# Changing a minibinder against a chagasin domain protein

The target is proteinase inhibitor I42 chagasin domain-containing protein.

Target sequence: MTSPRLLVPLSFALLSACAQQSSQPVDLDAESECPKRLQVGQILTLTLPSNPTTGYRWLVQNPAPNVLQSLGPEVYSAPEDTGIVGSSGLSTWRFQARATGEGNLVLVYQQPWAPEVRPVQTFDCAIRVN

Starting binder sequence: SEENMTPEEKALKQEISRIMKDFPRRKDEMTPEEIQEVLDELKRKHEIAEEMGAPLVIDFIEWPLIYVSYVLPEKKLEEALNQ

Co-folded model of the target and the binder:
């Protein structure tokens, strides 16, 4: 005498929510893409043309530290062996959006030993993190 | 950034900067031998920075080294072609 009860559901619907890592990485290589919108946790990869044989280097003037964290130093990739001496390669920086808010990512292209001389190029990108 | 450097690291960076401050303007009047002397001095300072374990100075000097090392063969070629 006893019947099992069968109610069951269920239920566990489960919140499988887990979803999502919030995002795909975001690439950036021109000011025309700015302002750049990110979500917290998203990785931003900045890539700019760079030519150390000229004595010039991209220097980070403002890394937008209220909203971004650097993930490591600049990585320079020399041009493929094309036989062309003195050609540009690519410099890459990686950041992670760490807090909501707004900031400006600012780099200048200048000779590192002459910071008092006006840069020959700038890169200035408004970053908004939600 | 200089606030993250010891006084010895700052002094070495200042020496490198002093060498480089006039170099881009003066290289046109320098012989290949004078340019080689600049390159050799930068190589010595690079070795000193490595012995100190000074990563900020090592990072700073690598780009001067590339630049000067590129100017030297261009100057040698230029002299040969002006015969």
């Amino acid at each position: 005498m006893t019947s099992p009860r069968l109610l069951v559901p269920l239920s566990f619907a489960l919140l499988s929510a887990c979803a999502q890592q919030s995002s795909q990485p975001v690439d950036l290589d021109a000011e025309s893409e700015c302002p750049k919108r990110l979500q917290v946790g998203q990785i931003l990869t900045l890539t700019l043309p760079s030519n150390p044989t000229t004595g010039y280097r991209w220097l980070v003037q403002n890394p937008a530290p209220n909203v971004l964290q650097s993930l490591g130093p600049e990585v320079y990739s020399a041009p493929e062996d094309t036989g062309i001496v003195g050609s540009s390669g690519l410099s890459t920086w990686r950041f992670q959006a760490r807090a909501t808010g707004e900031g400006n990512l600012v780099l200048v292209y200048q000779q590192p030993w002459a910071p008092e001389v006006r840069p020959v190029q700038t890169f200035d990108c408004a970053i908004r993190v939600n | 950034s200089e606030e993250n450097m010891t006084p010895e690291e700052k002094a070495l960076k200042q020496e490198i900067s002093r060498i480089m401050k006039d170099f881009p303007r003066r290289k046109d009047e320098m012989t290949p031998e004078e340019i080689q002397e600049v390159l050799d001095e930068l190589k010595r300072k690079h070795e000193i920075a490595e012995e100190m374990g000074a990563p900020l100075v090592i990072d700073f000097i690598e780009w001067p080294l590339i630049y000067v090392s590129y100017v030297l063969p261009e100057k040698k070629l230029e002299e040969a072609l002006n015969q």

All the structures and binding outcomes here were predicted computationally, and none has been measured.

## D59I

Adding D59I to the binder made predicted binding much weaker than in the starting design, which served as the first reference. D59, in the binder's third helix, had formed a salt bridge and a backbone hydrogen bond with R57, on a strand of the target. Isoleucine has neither a charge nor a polar side-chain group to offer an arginine, and the mutant could not be placed on the target reliably. Losing the charge pair was the likely cause.

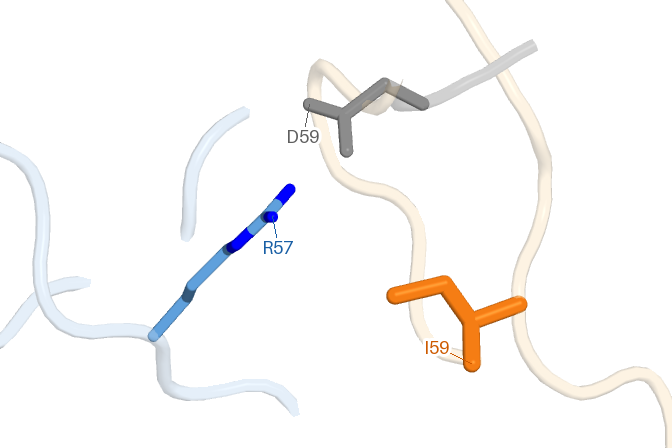
D59I beside target R57, with the mutant laid onto the reference pose, the old side chain in gray, the new one in orange and the target in blue. These views use one predicted model apiece and draw its polar contacts as dashes; some don't hold up in repeat predictions, and the text doesn't count them.

## P64M

P64M was worth a look, because it left predicted binding about where it was. P64, also in the binder's third helix, rested against W113 in a target loop. Methionine kept that contact, and binder P24 picked up a contact with the same tryptophan. One modest nonpolar side chain could apparently stand in for another here, but with no clear gain the reference kept its proline.

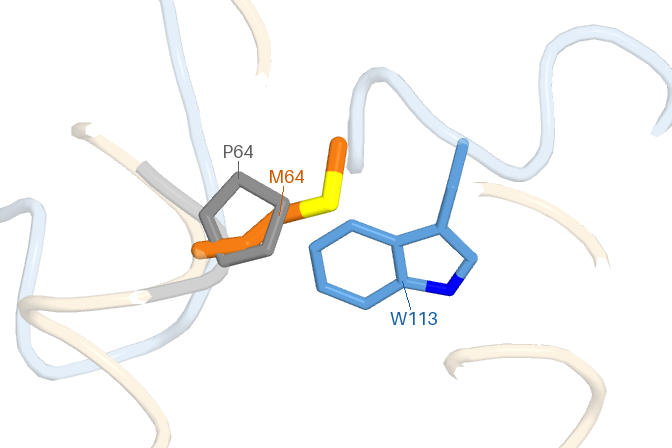
P64M shown with target W113.

## W63E

Next came W63E, which sharply diminished modelled binding. The binder's W63 had spread its broad ring system across target P52, Y56, R57 and E74. With glutamate in its place, the prediction gave no trustworthy arrangement of the complex. A negative charge might have seemed a good partner for R57, but the change removed a large packing surface and could have put like charges together near E74. The mutant was dropped.

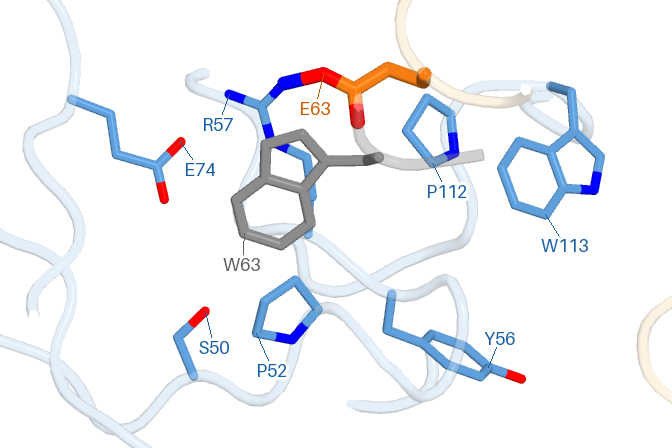
W63E among target S50, P52, Y56, R57, E74, P112 and W113.

## W63F

The predicted outcome of W63F for target engagement was a large loss. Phenylalanine still reached target P52, R57 and E74, but no longer Y56. That was a small difference in contacts for so large a drop, and it may not be the whole explanation. Together with the glutamate mutant, it suggested that this site needed the size and shape of tryptophan, and that an aromatic ring alone was not enough. W63 stayed.

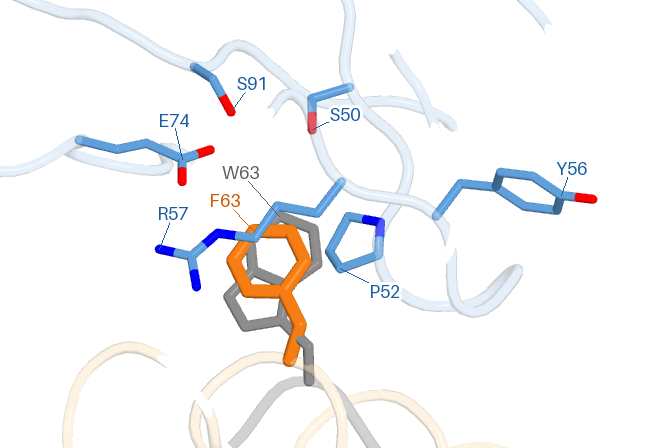
W63F with target S50, P52, Y56, R57, E74 and S91.

## Y70A

Once the binder acquired Y70A, the complex was predicted to be more stable. Y70, farther along the third helix, had lain against target T53, V85 and G86, whereas alanine touched only T53. The contacts alone did not explain why less would be better. Perhaps the bulky ring had kept the helix from settling against the target, or alanine's strong preference for helices helped. Y70A was carried forward, and this mutant became the reference.

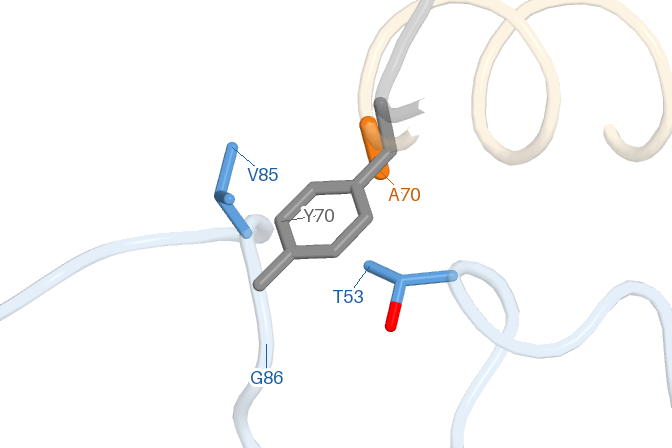
Y70A next to target T53, V85 and G86.

## D59T

Set against the new reference, D59T came out far worse in predicted binding. Threonine preserved the backbone hydrogen bond to target R57 but, being neutral, could not make the salt bridge. This helped separate the two things aspartate had been doing. The hydrogen bond was evidently insufficient by itself, which pointed to the negative charge as an important ingredient. The change was discarded.

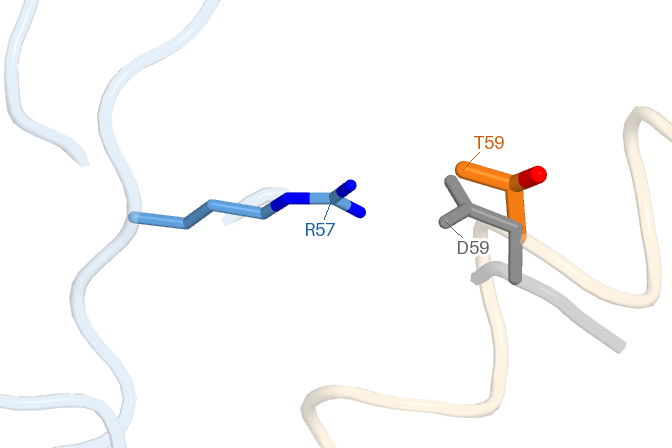
D59T and target R57.

## Y67D

Putting Y67D into the binder made expected binding far weaker. Y67 sat one helical turn from W63, where its ring covered target T53, T54 and G55 and also met W113. The aspartate mutant had no dependable docked position. A short, charged side chain probably could not span the gap between those two parts of the target, and it would have been costly to shield from water. The reference kept Y67.

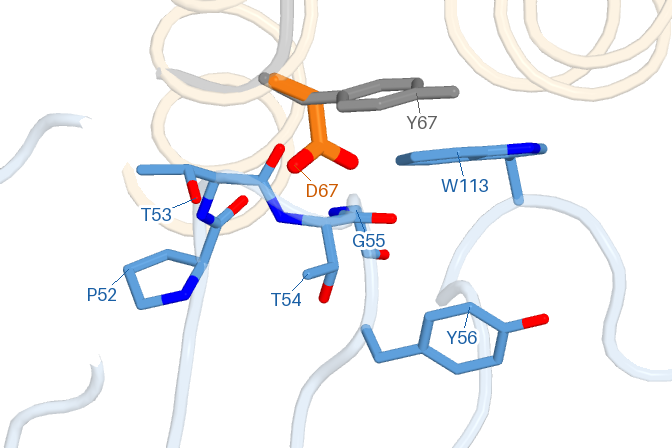
Y67D laid onto the reference pose, with target P52, T53, T54, G55, Y56 and W113.

## D59Q

D59Q deserved a look, as it severely impaired predicted binding. Glutamine only grazed target R57, and both the salt bridge and the backbone hydrogen bond disappeared. Binder W63 gained a contact with target Y56, which did not make up the difference. An amide can form hydrogen bonds, but like isoleucine and threonine it carries no charge, so the result again suggested that R57 needed an acidic partner. D59 remained.

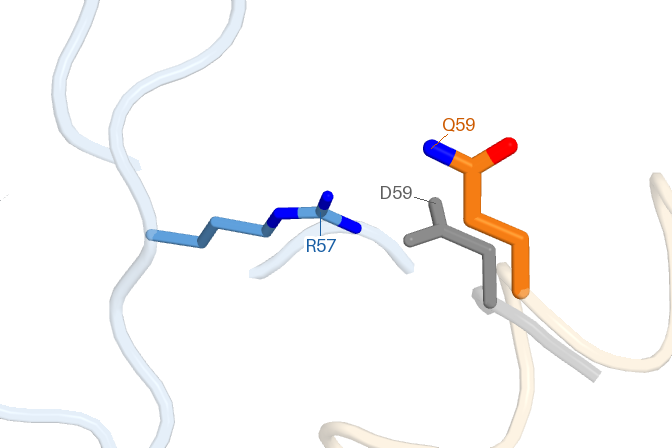
D59Q shown with target R57.

## Y67K

With Y67K, computed binding to the target was greatly diminished. The model could not settle on a convincing complex once lysine replaced the ring that had lain over target T53, T54, G55 and W113. Lysine is long and partly nonpolar, but it is also flexible, charged and without a flat face. Since both charges had now fared badly here, the loss of aromatic packing seemed the simplest explanation, and tyrosine was retained.

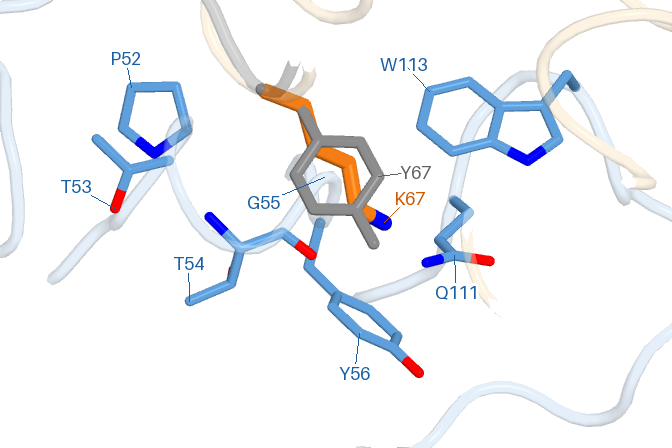
Y67K laid onto the reference pose, with target P52, T53, T54, G55, Y56, Q111 and W113.

## A70N

For A70N, the predicted result was a loss of target engagement. Asparagine touched target T53, just as alanine had, so the contacts offered no explanation. It is larger, more polar and less at home in a helix, and it formed no hydrogen bond with the target in return. With tyrosine also behind alanine, binder position 70 seemed to prefer a small, helix-friendly residue. A70 stayed in the reference.

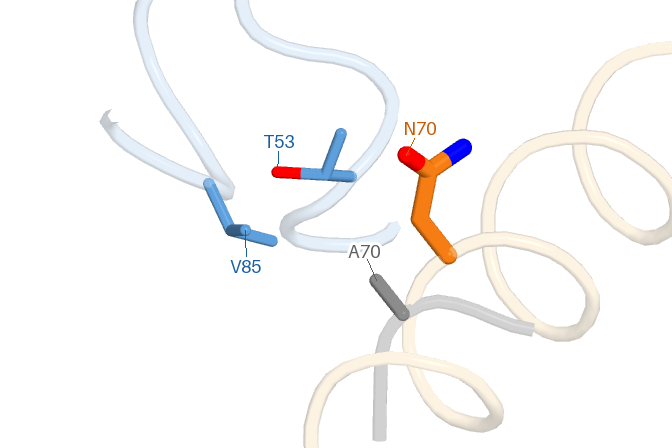
A70N beside target T53 and V85.

## D59E

When the binder took on D59E, the modelled complex became less stable. Glutamate maintained the salt bridge with target R57 but lost the backbone hydrogen bond, while binder W63 gained a contact with target P112. The setback was milder than with any of the neutral replacements, consistent with charge mattering most. Glutamate's extra methylene probably spoiled the geometry that let aspartate make both interactions, and the change was not kept.

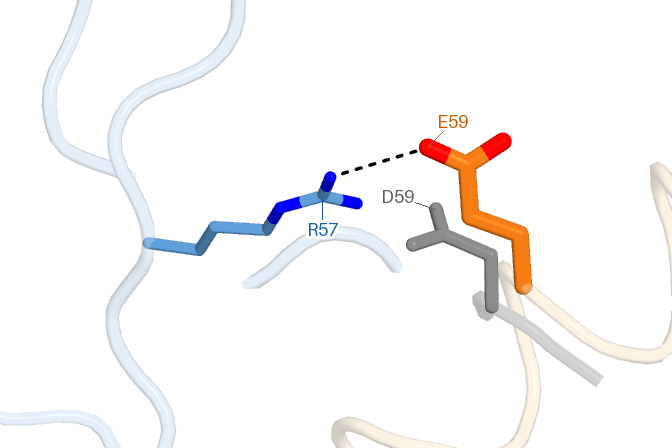
D59E with target R57.

## P24Q

Compared with the reference, P24Q came out ahead in predicted binding. P24, in the binder's first helix, had only brushed the target's Q111 and W113. Glutamine formed a hydrogen bond to Q111, a natural pairing because each amide can both donate and accept.

Nearby, binder S17 came into contact with W113, while binder M20 lost its backbone hydrogen bond to that residue. The gain may have come from the new bond to Q111, from a small adjustment of the helix once proline was gone, or from both. The binder carrying Y70A/P24Q became the reference.

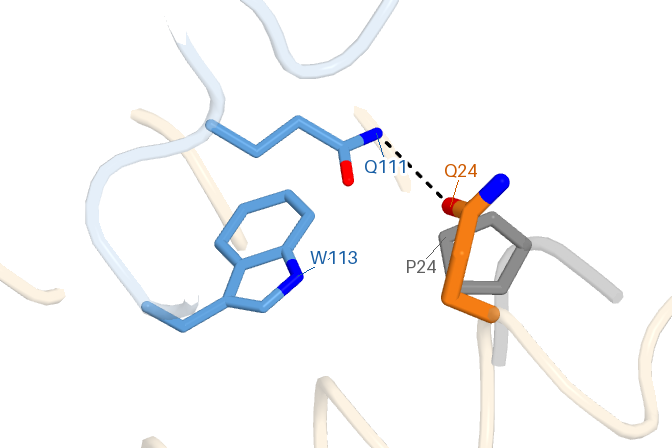
P24Q near target Q111 and W113.

## D59E again

Adding D59E to this updated reference made predicted binding weaker. As before, glutamate held the salt bridge to target R57 and gave up the backbone hydrogen bond. Seeing the same result with either proline or glutamine at binder position 24 strengthened the inference that side-chain length mattered as well as charge. Aspartate was kept.

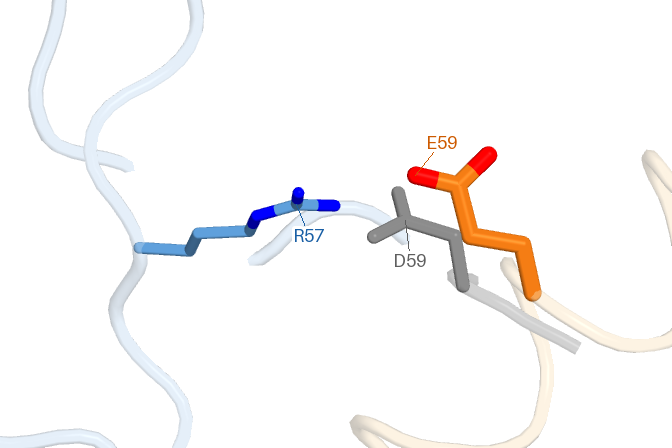
D59E and target R57 in the binder carrying Y70A/P24Q.

## F60M

F60M merited a look, because it impaired modelled binding. F60, in the binder's third helix, had nestled against P112 and W113 in the target loop. Methionine left both and made only a glancing contact with target R57. Flat aromatic rings fit well against proline and tryptophan, and a flexible chain apparently could not reproduce that fit despite being hydrophobic. The reference held on to F60.

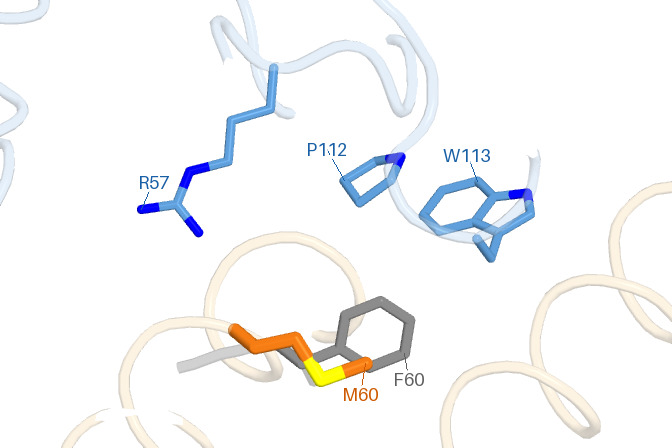
F60M among target R57, P112 and W113.

## P64W

Here the change was P64W, and predicted binding was heavily diminished. Binder P64 had sat against target W113, between the aromatic residues F60 and Y67 on the same face of the helix. With tryptophan there, no reliable binding mode emerged. Since methionine had been tolerated, the trouble was probably the rigid bulk of the new ring in an already crowded spot, more than the removal of proline. P64 stayed.

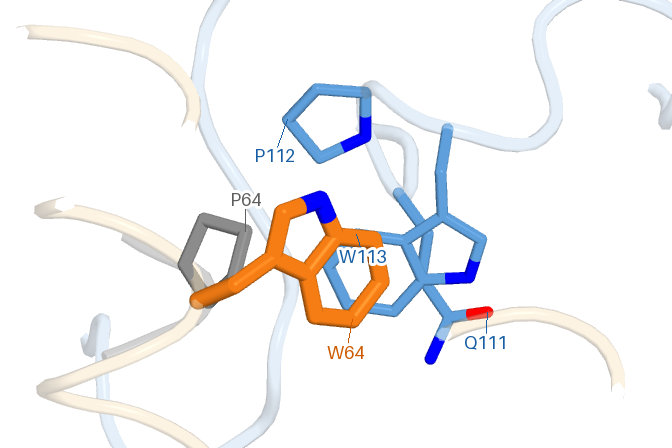
P64W laid onto the reference pose, with target Q111, P112 and W113.

## I66P

The computed effect of I66P on engagement of the target was a steep loss. Binder I66 had contacted P52 and T53, in a helical stretch of the target, and proline reached only P52. Farther away, binder S17 lost touch with target W113, and binder D59 lost its backbone hydrogen bond to target R57.

Proline lacks the backbone NH that helps hold a helix together. A second one so close to P64 may have distorted the third helix and shifted the binder, which would account for the distant losses. The change was rejected.

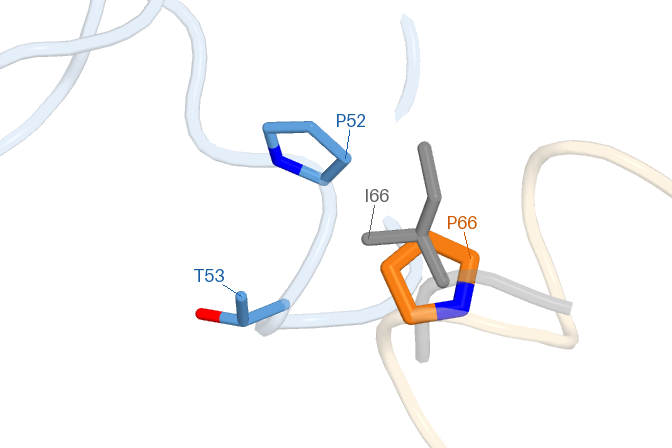
I66P next to target P52 and T53.

## S17N

With S17N in the binder, the complex was expected to be less stable. Asparagine, like serine, touched target W113 from the first helix, but binder F60 lost its own contact with that tryptophan. The larger side chain may have nudged W113 away from the phenylalanine. This echoed F60M, where the same contact disappeared and the prediction also worsened. S17 was retained.

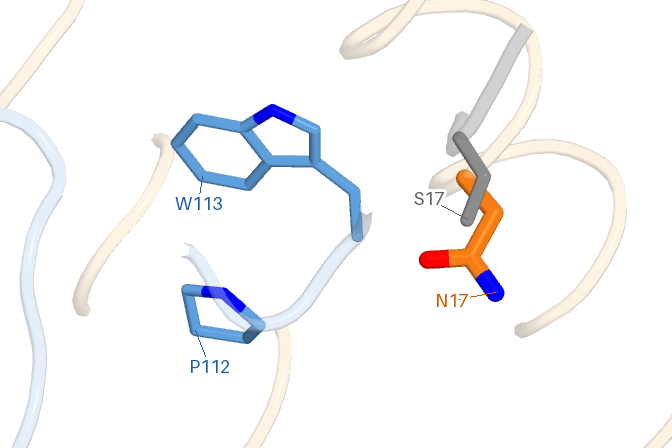
S17N with target P112 and W113.

## What this target wants

The best design overall carried Y70A/P24Q. Its predicted binding was far better than that of the starting design, and its interface was modelled with confidence.

Final binder sequence: SEENMTPEEKALKQEISRIMKDFQRRKDEMTPEEIQEVLDELKRKHEIAEEMGAPLVIDFIEWPLIYVSAVLPEKKLEEALNQ

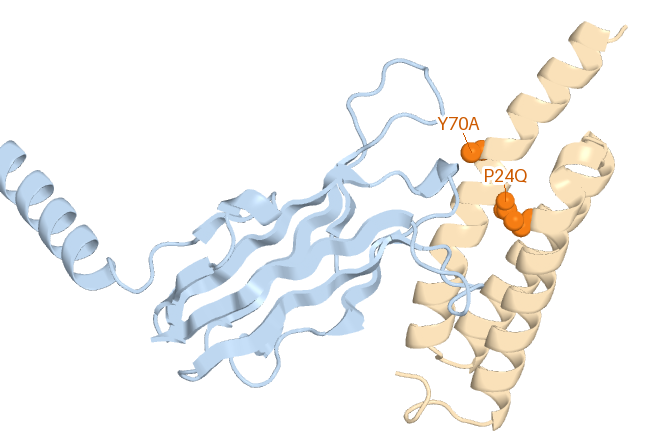
The whole final complex, with the target in pale blue, the binder in pale orange and the changed side chains Q24 and A70 as orange spheres.

The predictions favored an aromatic face on the binder's third helix: F60 against target P112 and W113, W63 across target P52, R57, E74 and Y76, and Y67 linking target T53 to G55 with W113. Binder I66 added nonpolar contact with target P52 and T53. At binder position 59 they favored aspartate, the only residue tried that made both a salt bridge and a backbone hydrogen bond with target R57.

Around that core, modest side chains did best. The models preferred alanine at binder position 70 and serine at 17, and accepted proline or methionine at 64. In the first helix, they favored glutamine at 24 as a partner for target Q111. Binder M20 and K21 also lay against target W113, with K21 forming a salt bridge to target E116, although neither was varied.

The predictions argued against neutralizing or lengthening the binder's D59, trading away F60, shrinking W63, placing a charge at 63 or 67, crowding positions 17, 64 or 70, and putting proline at 66.